# Binding an acidic, partly hydrophobic surface on a carrier domain

The site on this carrier domain-containing protein from Bacteriovoracales mixes exposed hydrophobic side chains with aspartates and glutamates. A binder must cover the nonpolar patches without stranding nearby charges away from water. All structures and binding effects here are computed, not measured, and may be mistaken.

Target sequence: MASEKEVKDLISEITGIESEKISNDQEFKSDLQMDSIAIADLISSLEEDFEIVIEQEKAMEIKTVAQLLEHIS

Starting 90-residue minibinder: NDKKKKKKEVEEVVNKVIIVLMFIDPALGREVKRYEEKVDDDEDLAELLRIMIAILRKIMKSGDADDREKRFLEKFIDALEELLEEVENQ

The starting design meets the target through helices 1, 2 and 4. Each candidate carries edits to the incumbent, the best binder so far, and is compared with it.

## Candidate 1

The binder carrying N15→Q/K16→Q/E69→W is predicted to underperform the incumbent by far. Originally, N15 and K16 only graze the target, while E69 rests on target I37, close to the like charge of D35. The candidate has no reliable pose, so any benefit from removing that repulsion cannot be judged.

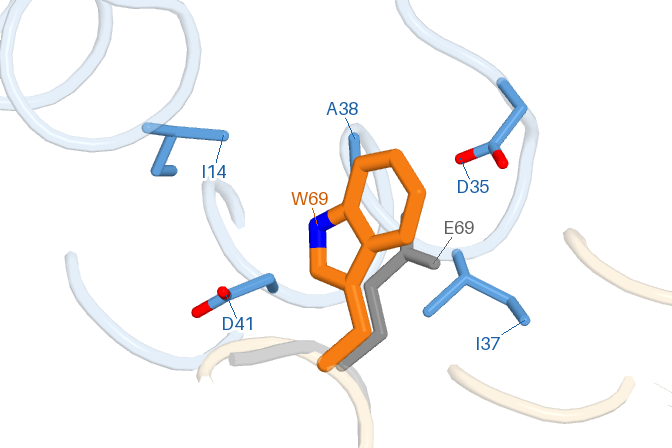
Binder edit E69→W near target D35, I37 and A38, with the old side chain gray, the new one orange and target residues blue. In every panel, a dashed line is a polar contact in that particular model; a bond that most other predictions lack is treated as absent in the text.

## Candidate 2

K16→V/I18→V/F72→W produces much looser predicted binding than the incumbent's. F72 on helix 4 had covered target I37, A40, D41 and S44, and I18 had touched target Q56. Tryptophan may be too bulky at 72, but without a credible pose the edits cannot be separated.

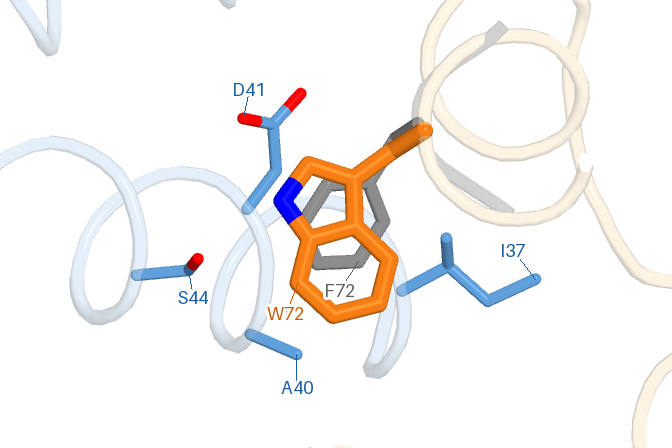
Binder edit F72→W, laid onto the earlier design's pose, with target I37, A40, D41 and S44.

## Candidate 3

Predicted binding after I24→L/F76→Y is worse than the incumbent's. Leucine keeps the contact with target I37 and adds S36, while tyrosine turns a glancing contact with target S44 into a hydrogen bond. These apparent gains do not explain the loss.

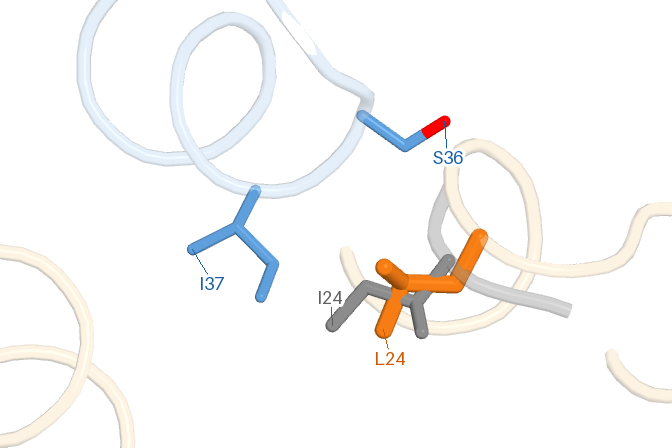
Binder edit I24→L beside target S36 and I37.

## Candidate 4

The N15→R/F23→M variant, modelled with the target, appears a far stronger binder and becomes the incumbent. Where asparagine on helix 1 only brushed target Q56, arginine forms a salt bridge with target E47 and hydrogen-bonds to the I54 backbone, while its own backbone bonds to Q56.

M23 keeps phenylalanine's backbone hydrogen bond to target S36 and its packing on I39, A40, I43 and A59, and also reaches M60. Elsewhere, binder M22 gains contact with target Q56, and R30 pairs with target E57. A long cation plausibly suits the acidic rim, and flexible methionine the hydrophobic patch, but neither edit is tested alone.

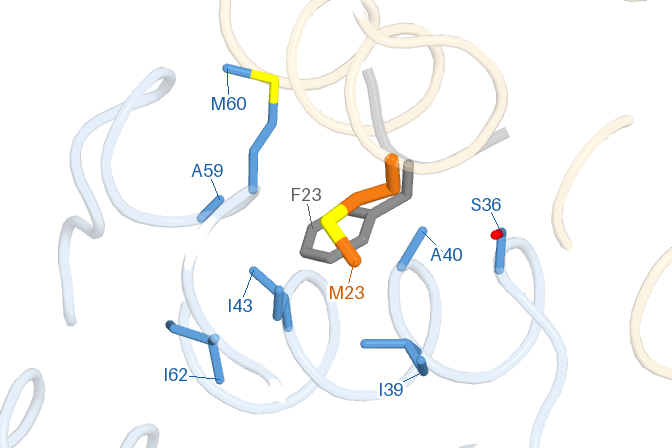
Binder edit F23→M among target S36, I39, A40, I43, A59 and M60.

## Candidate 5

With F72→M/L73→F, the binder is expected to fall far behind the incumbent. F72 had lain across target A40, D41 and S44, with L73 against target I37. No dependable pose emerges, which suggests that hydrophobicity alone is not enough on this part of helix 4.

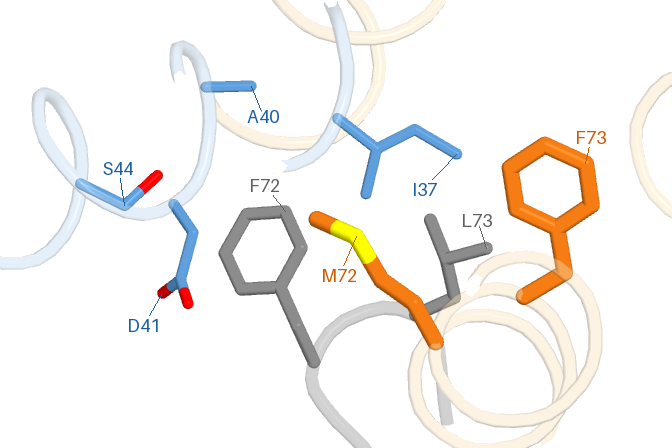
Binder edits F72→M/L73→F with target I37, A40, D41 and S44.

## Candidate 6

I19→F/E69→D gives much weaker modelled binding than the incumbent's. Phenylalanine extends position 19 from target Q56 to I43 and A59, but binder R15 loses its hydrogen bonds and I18 leaves Q56, perhaps displaced by the ring. The shorter D69 gives up a hydrogen bond to the target's A38 backbone and stays near the like-charged D35.

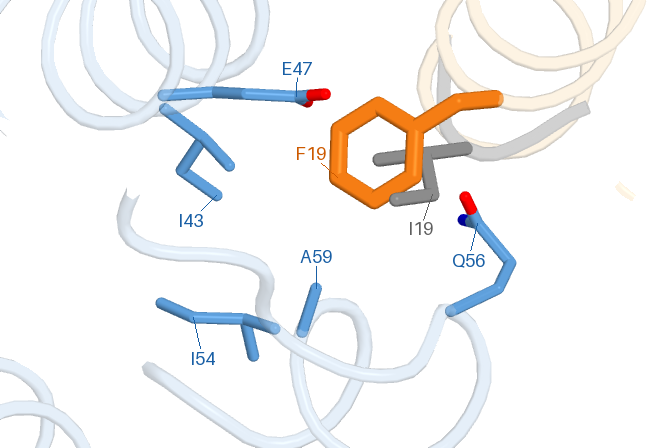
Binder edit I19→F with target I43, Q56 and A59.

## Candidate 7

Binding after I18→V/R30→G is computed to be worse than the incumbent's. Valine still touches target Q56, but glycine removes R30's salt bridge with target E57 and its packing on M60. That loss, possibly with a less stable helix 2, is the likelier cause.

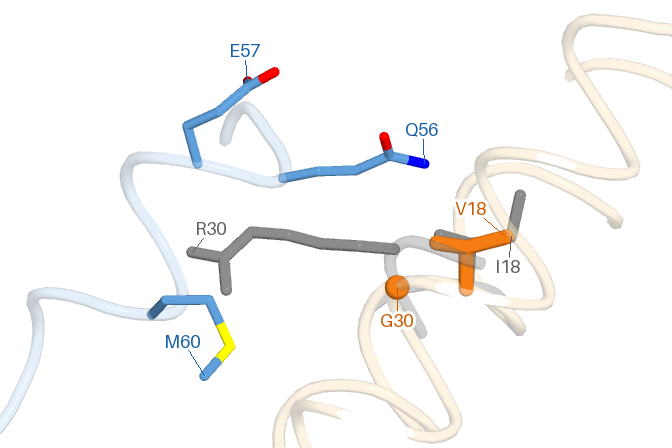
Binder edits I18→V/R30→G with target Q56, E57 and M60.

## Candidate 8

The K33→Q/F72→L/F76→W variant is a far weaker binder in the model. Q33 keeps the hydrogen bond to target Q56 but not the packing. L72 retains target D41 while losing A40 and S44, and W76 merely skims that surface, apparently no substitute for the ring at 72. Binder R30 also loses its salt bridge.

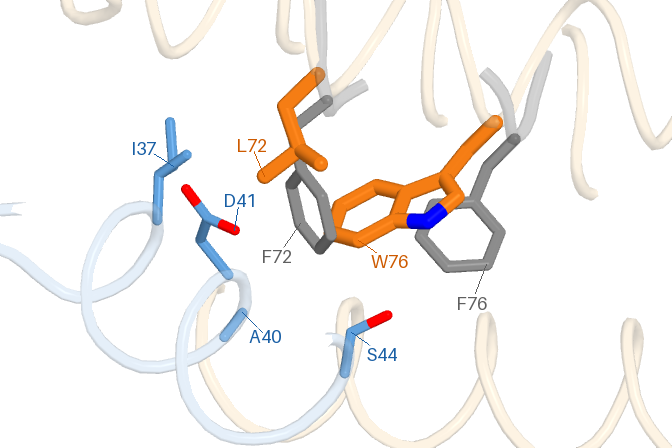
Binder edits F72→L/F76→W with target A40, D41 and S44.

## Candidate 9

The binder carrying I19→Y/M22→W/R68→N is predicted to trail the incumbent badly, and its placement is uncertain. Large rings replace side chains that lay against target Q56 and, for M22, M60. Asparagine cannot reproduce R68's salt bridge with target D41. Crowding and lost charge pairing may both contribute.

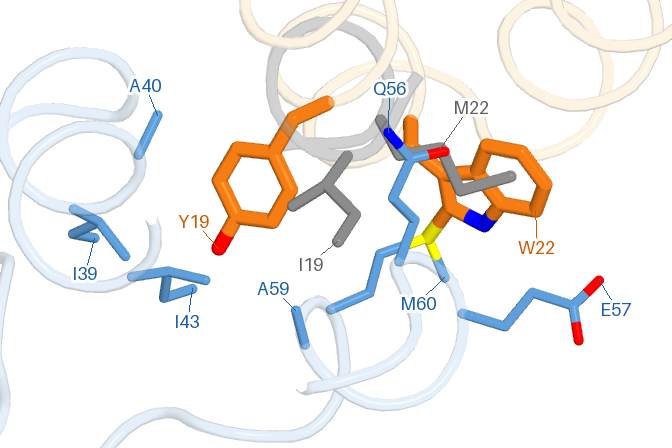
Binder edits I19→Y/M22→W with target I43, Q56 and M60.

## Candidate 10

M23→Q/K75→V produces much looser predicted binding than the incumbent's, with no trustworthy pose. Glutamine is about methionine's size, but its amide would sit poorly among target I39, I43, A59 and M60. Valine also removes the charge that paired K75 with target E48.

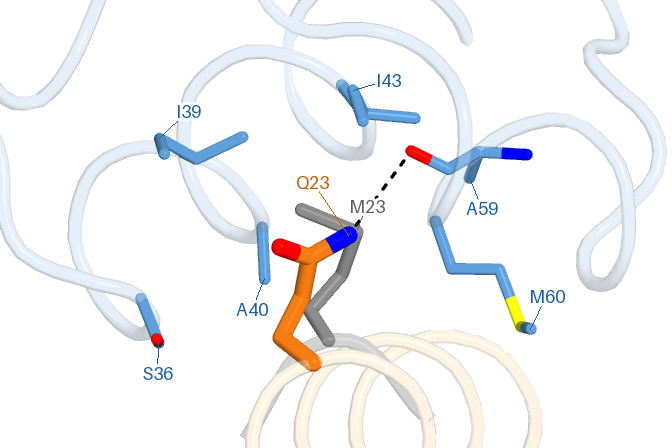
Binder edit M23→Q among target I39, I43, A59 and M60.

## Candidate 11

Modelled binding after I19→N/K33→S is poorer than the incumbent's. N19 adds a hydrogen bond to the target's I54 backbone, and S33 still bonds to target Q56, though without packing on it. However, binder R15 loses its bond to Q56, and R30 lets go of target E57 and M60, which probably outweighs the gain.

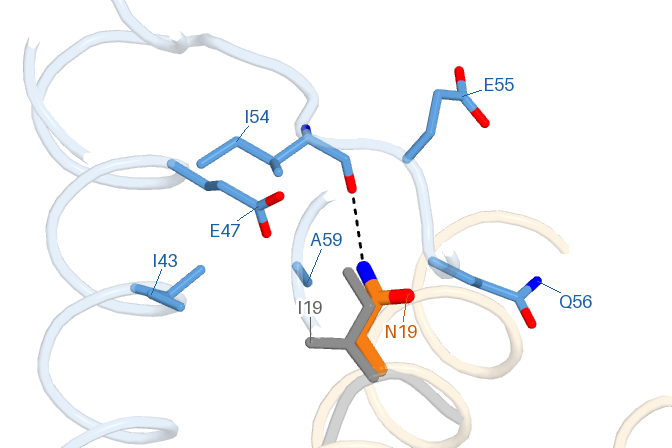
Binder edit I19→N with target I54 and Q56.

## Candidate 12

The R30→A/K33→H variant appears, in the model, far weaker than the incumbent. Alanine cannot reach target E57 or M60, and histidine only grazes target Q56, where lysine had made a hydrogen bond. Binder R15 loses its bond to Q56 too. Helix 2 seems to need long side chains to span the gap.

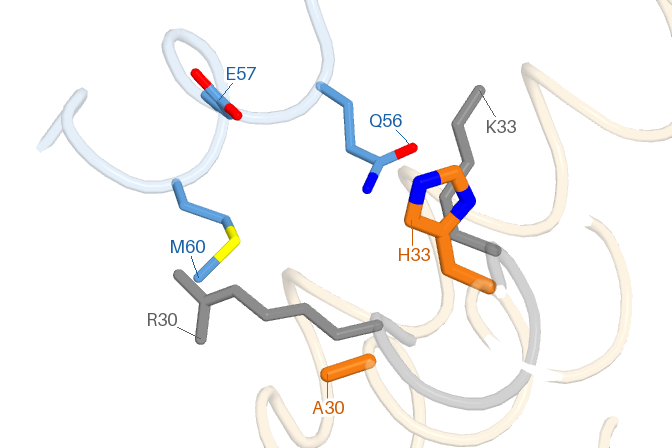
Binder edits R30→A/K33→H with target Q56, E57 and M60.

## Candidate 13

With R15→L/R30→I/F72→Y, the binder is expected to underperform the incumbent severely. The replaced arginines had paired with target E47 and E57, which aliphatic residues cannot do, and tyrosine adds a hydroxyl to the ring lying on target A40, D41 and S44. With no convincing pose, each edit's share is unknown.

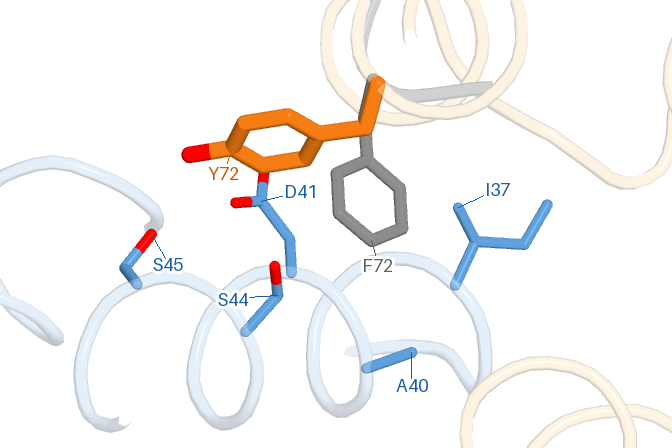
Binder edit F72→Y, laid onto the earlier design's pose, with target A40, D41 and S44.

## Candidate 14

I19→R/M22→F/R68→Y gives much weaker computed binding than the incumbent's. R19 reaches target E47, Q56 and the I54 backbone, but binder R15 loses its hydrogen bonds, as though the arginines compete for partners. F22 preserves the packing on target Q56 and M60. Y68 still touches target I14 but forfeits the salt bridge with D41.

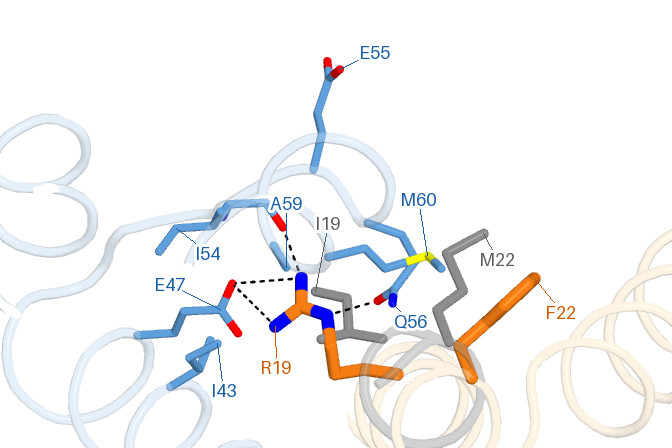
Binder edits I19→R/M22→F with target E47, I54, Q56 and M60.

## Candidate 15

Predicted binding after I18→L/R30→K is worse than the incumbent's. Leucine maintains contact with target Q56. Lysine keeps the charge at 30, yet loses the salt bridge with target E57 and hardly reaches M60, suggesting that arginine's length and broad guanidinium group matter.

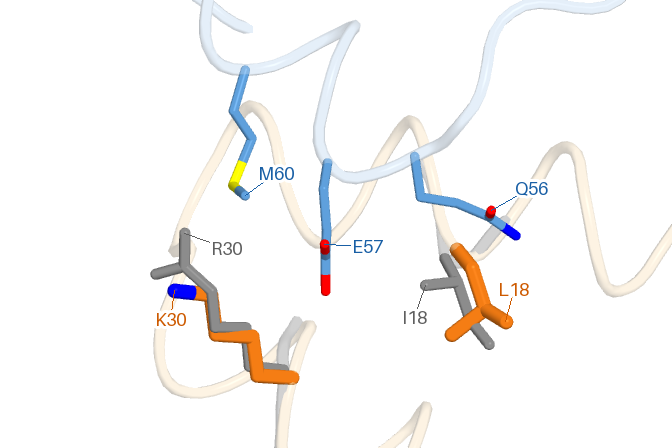
Binder edits I18→L/R30→K with target Q56, E57 and M60.

## Candidate 16

The I19→Q/L73→W variant is modelled as a far weaker binder. Q19 bonds to the target's I54 backbone, while binder R15 loses its bonds to I54 and Q56, and I18 slips off Q56. W73 adds bulk but, like leucine, packs only on target I37. Again, a polar residue at 19 seems to gain at R15's expense.

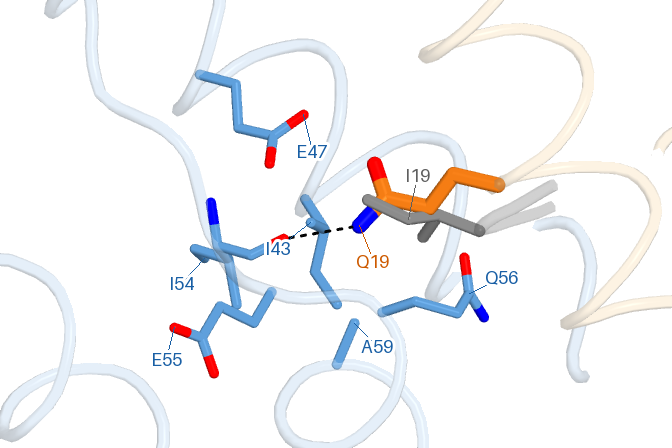
Binder edit I19→Q with target I54 and Q56.

## Candidate 17

The binder carrying R15→K/K33→F is predicted to fall far short of the incumbent. Neither new residue holds a steady contact, so R15's links to target E47, I54 and Q56 vanish, as does K33's bond to Q56. Binder R30 also parts from target E57. Positive charge alone appears insufficient at 15.

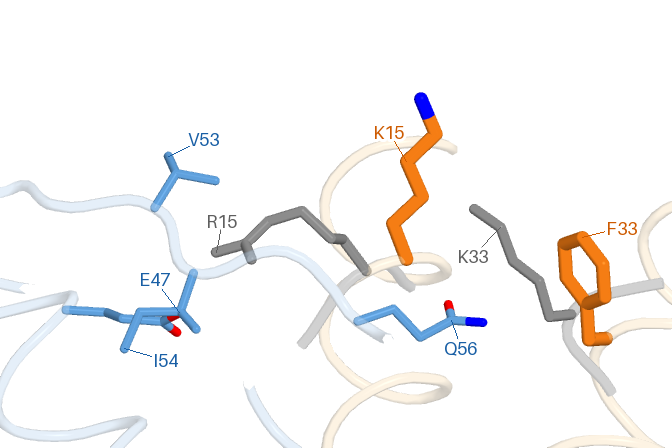
Binder edits R15→K/K33→F with target E47, I54 and Q56.

## Candidate 18

E12→I/I19→L/E37→K produces tighter predicted binding, and this candidate becomes the incumbent. Leucine extends position 19 from target Q56 to I43 and A59. Phenylalanine reached the same residues, but with leucine binder R15 keeps its bond to Q56, losing the one to I54. Binder K33 trades packing on Q56 for a salt bridge with target E55, and M22 gains target E57.

Binder positions 12 and 37 make no steady contact before or after, though a more positive net charge may suit this acidic target. The gain cannot be assigned to any one edit.

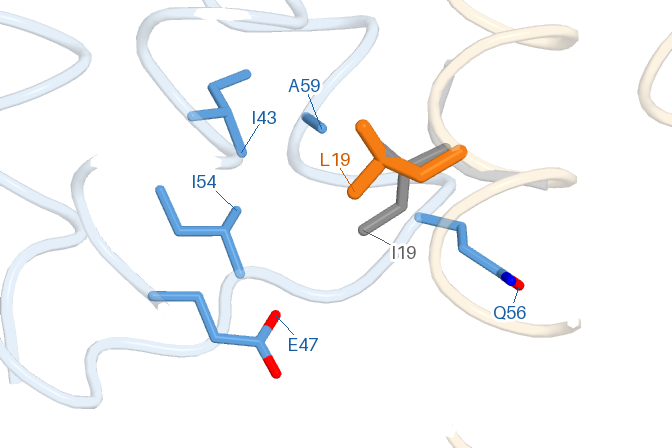
Binder edit I19→L with target I43, Q56 and A59.

## Candidate 19

Binding after K4→Q/K8→R/E69→Y is expected to be far worse than the incumbent's. Position 4 stays clear of the target, and R8 only brushes target E51. Y69 replaces the repulsion from target D35 with a hydrogen bond and still packs on I37, but drops the bond to the A38 backbone. Binder R68 loses its salt bridge with target D41 and M23 leaves target A59, losses that may outweigh the relief.

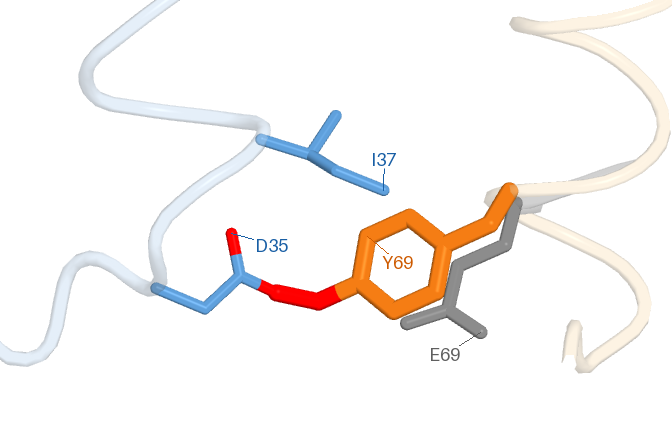
Binder edit E69→Y beside target D35 and I37, with the old binder laid onto the new pose.

## The best design and what the target wants

Candidate 18 is the best overall, carrying N15→R/F23→M and E12→I/I19→L/E37→K. It is predicted to bind far better than the starting design, with a confidently modelled interface.

Final sequence: NDKKKKKKEVEIVVRKVILVLMMIDPALGREVKRYEKKVDDDEDLAELLRIMIAILRKIMKSGDADDREKRFLEKFIDALEELLEEVENQ

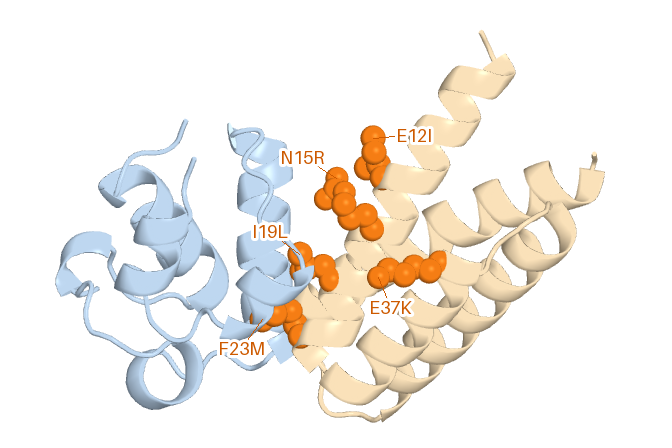
The final complex, with the target pale blue, the binder pale orange and side chains that differ from the start as orange spheres.

The predictions favor a nonpolar center on binder helix 1. Methionine at 23 covers target I39, A40, I43, A59 and M60, flanked by leucine at 19 and by V20, M22 and I24. On helix 4, they favor phenylalanine at 72 and leucine at 73, over the target helix running from I37 to S44.

Around this center, they favor long cations: binder R15 for target E47, R30 for E57, K33 for E55 and Q56, and R68 for D41. Binder E69 is worth keeping despite nearby target D35, possibly for its bond to the A38 backbone.

The predictions disfavor lysine in place of R15 or R30, shorter residues at 30 and 33, polar residues at 19 or 23, and larger rings at 19, 22, 72 or 73. Because every candidate combines edits, these preferences remain inferences. New hydrogen bonds also deserve caution, as they often arrive alongside the loss of a neighbor's contacts.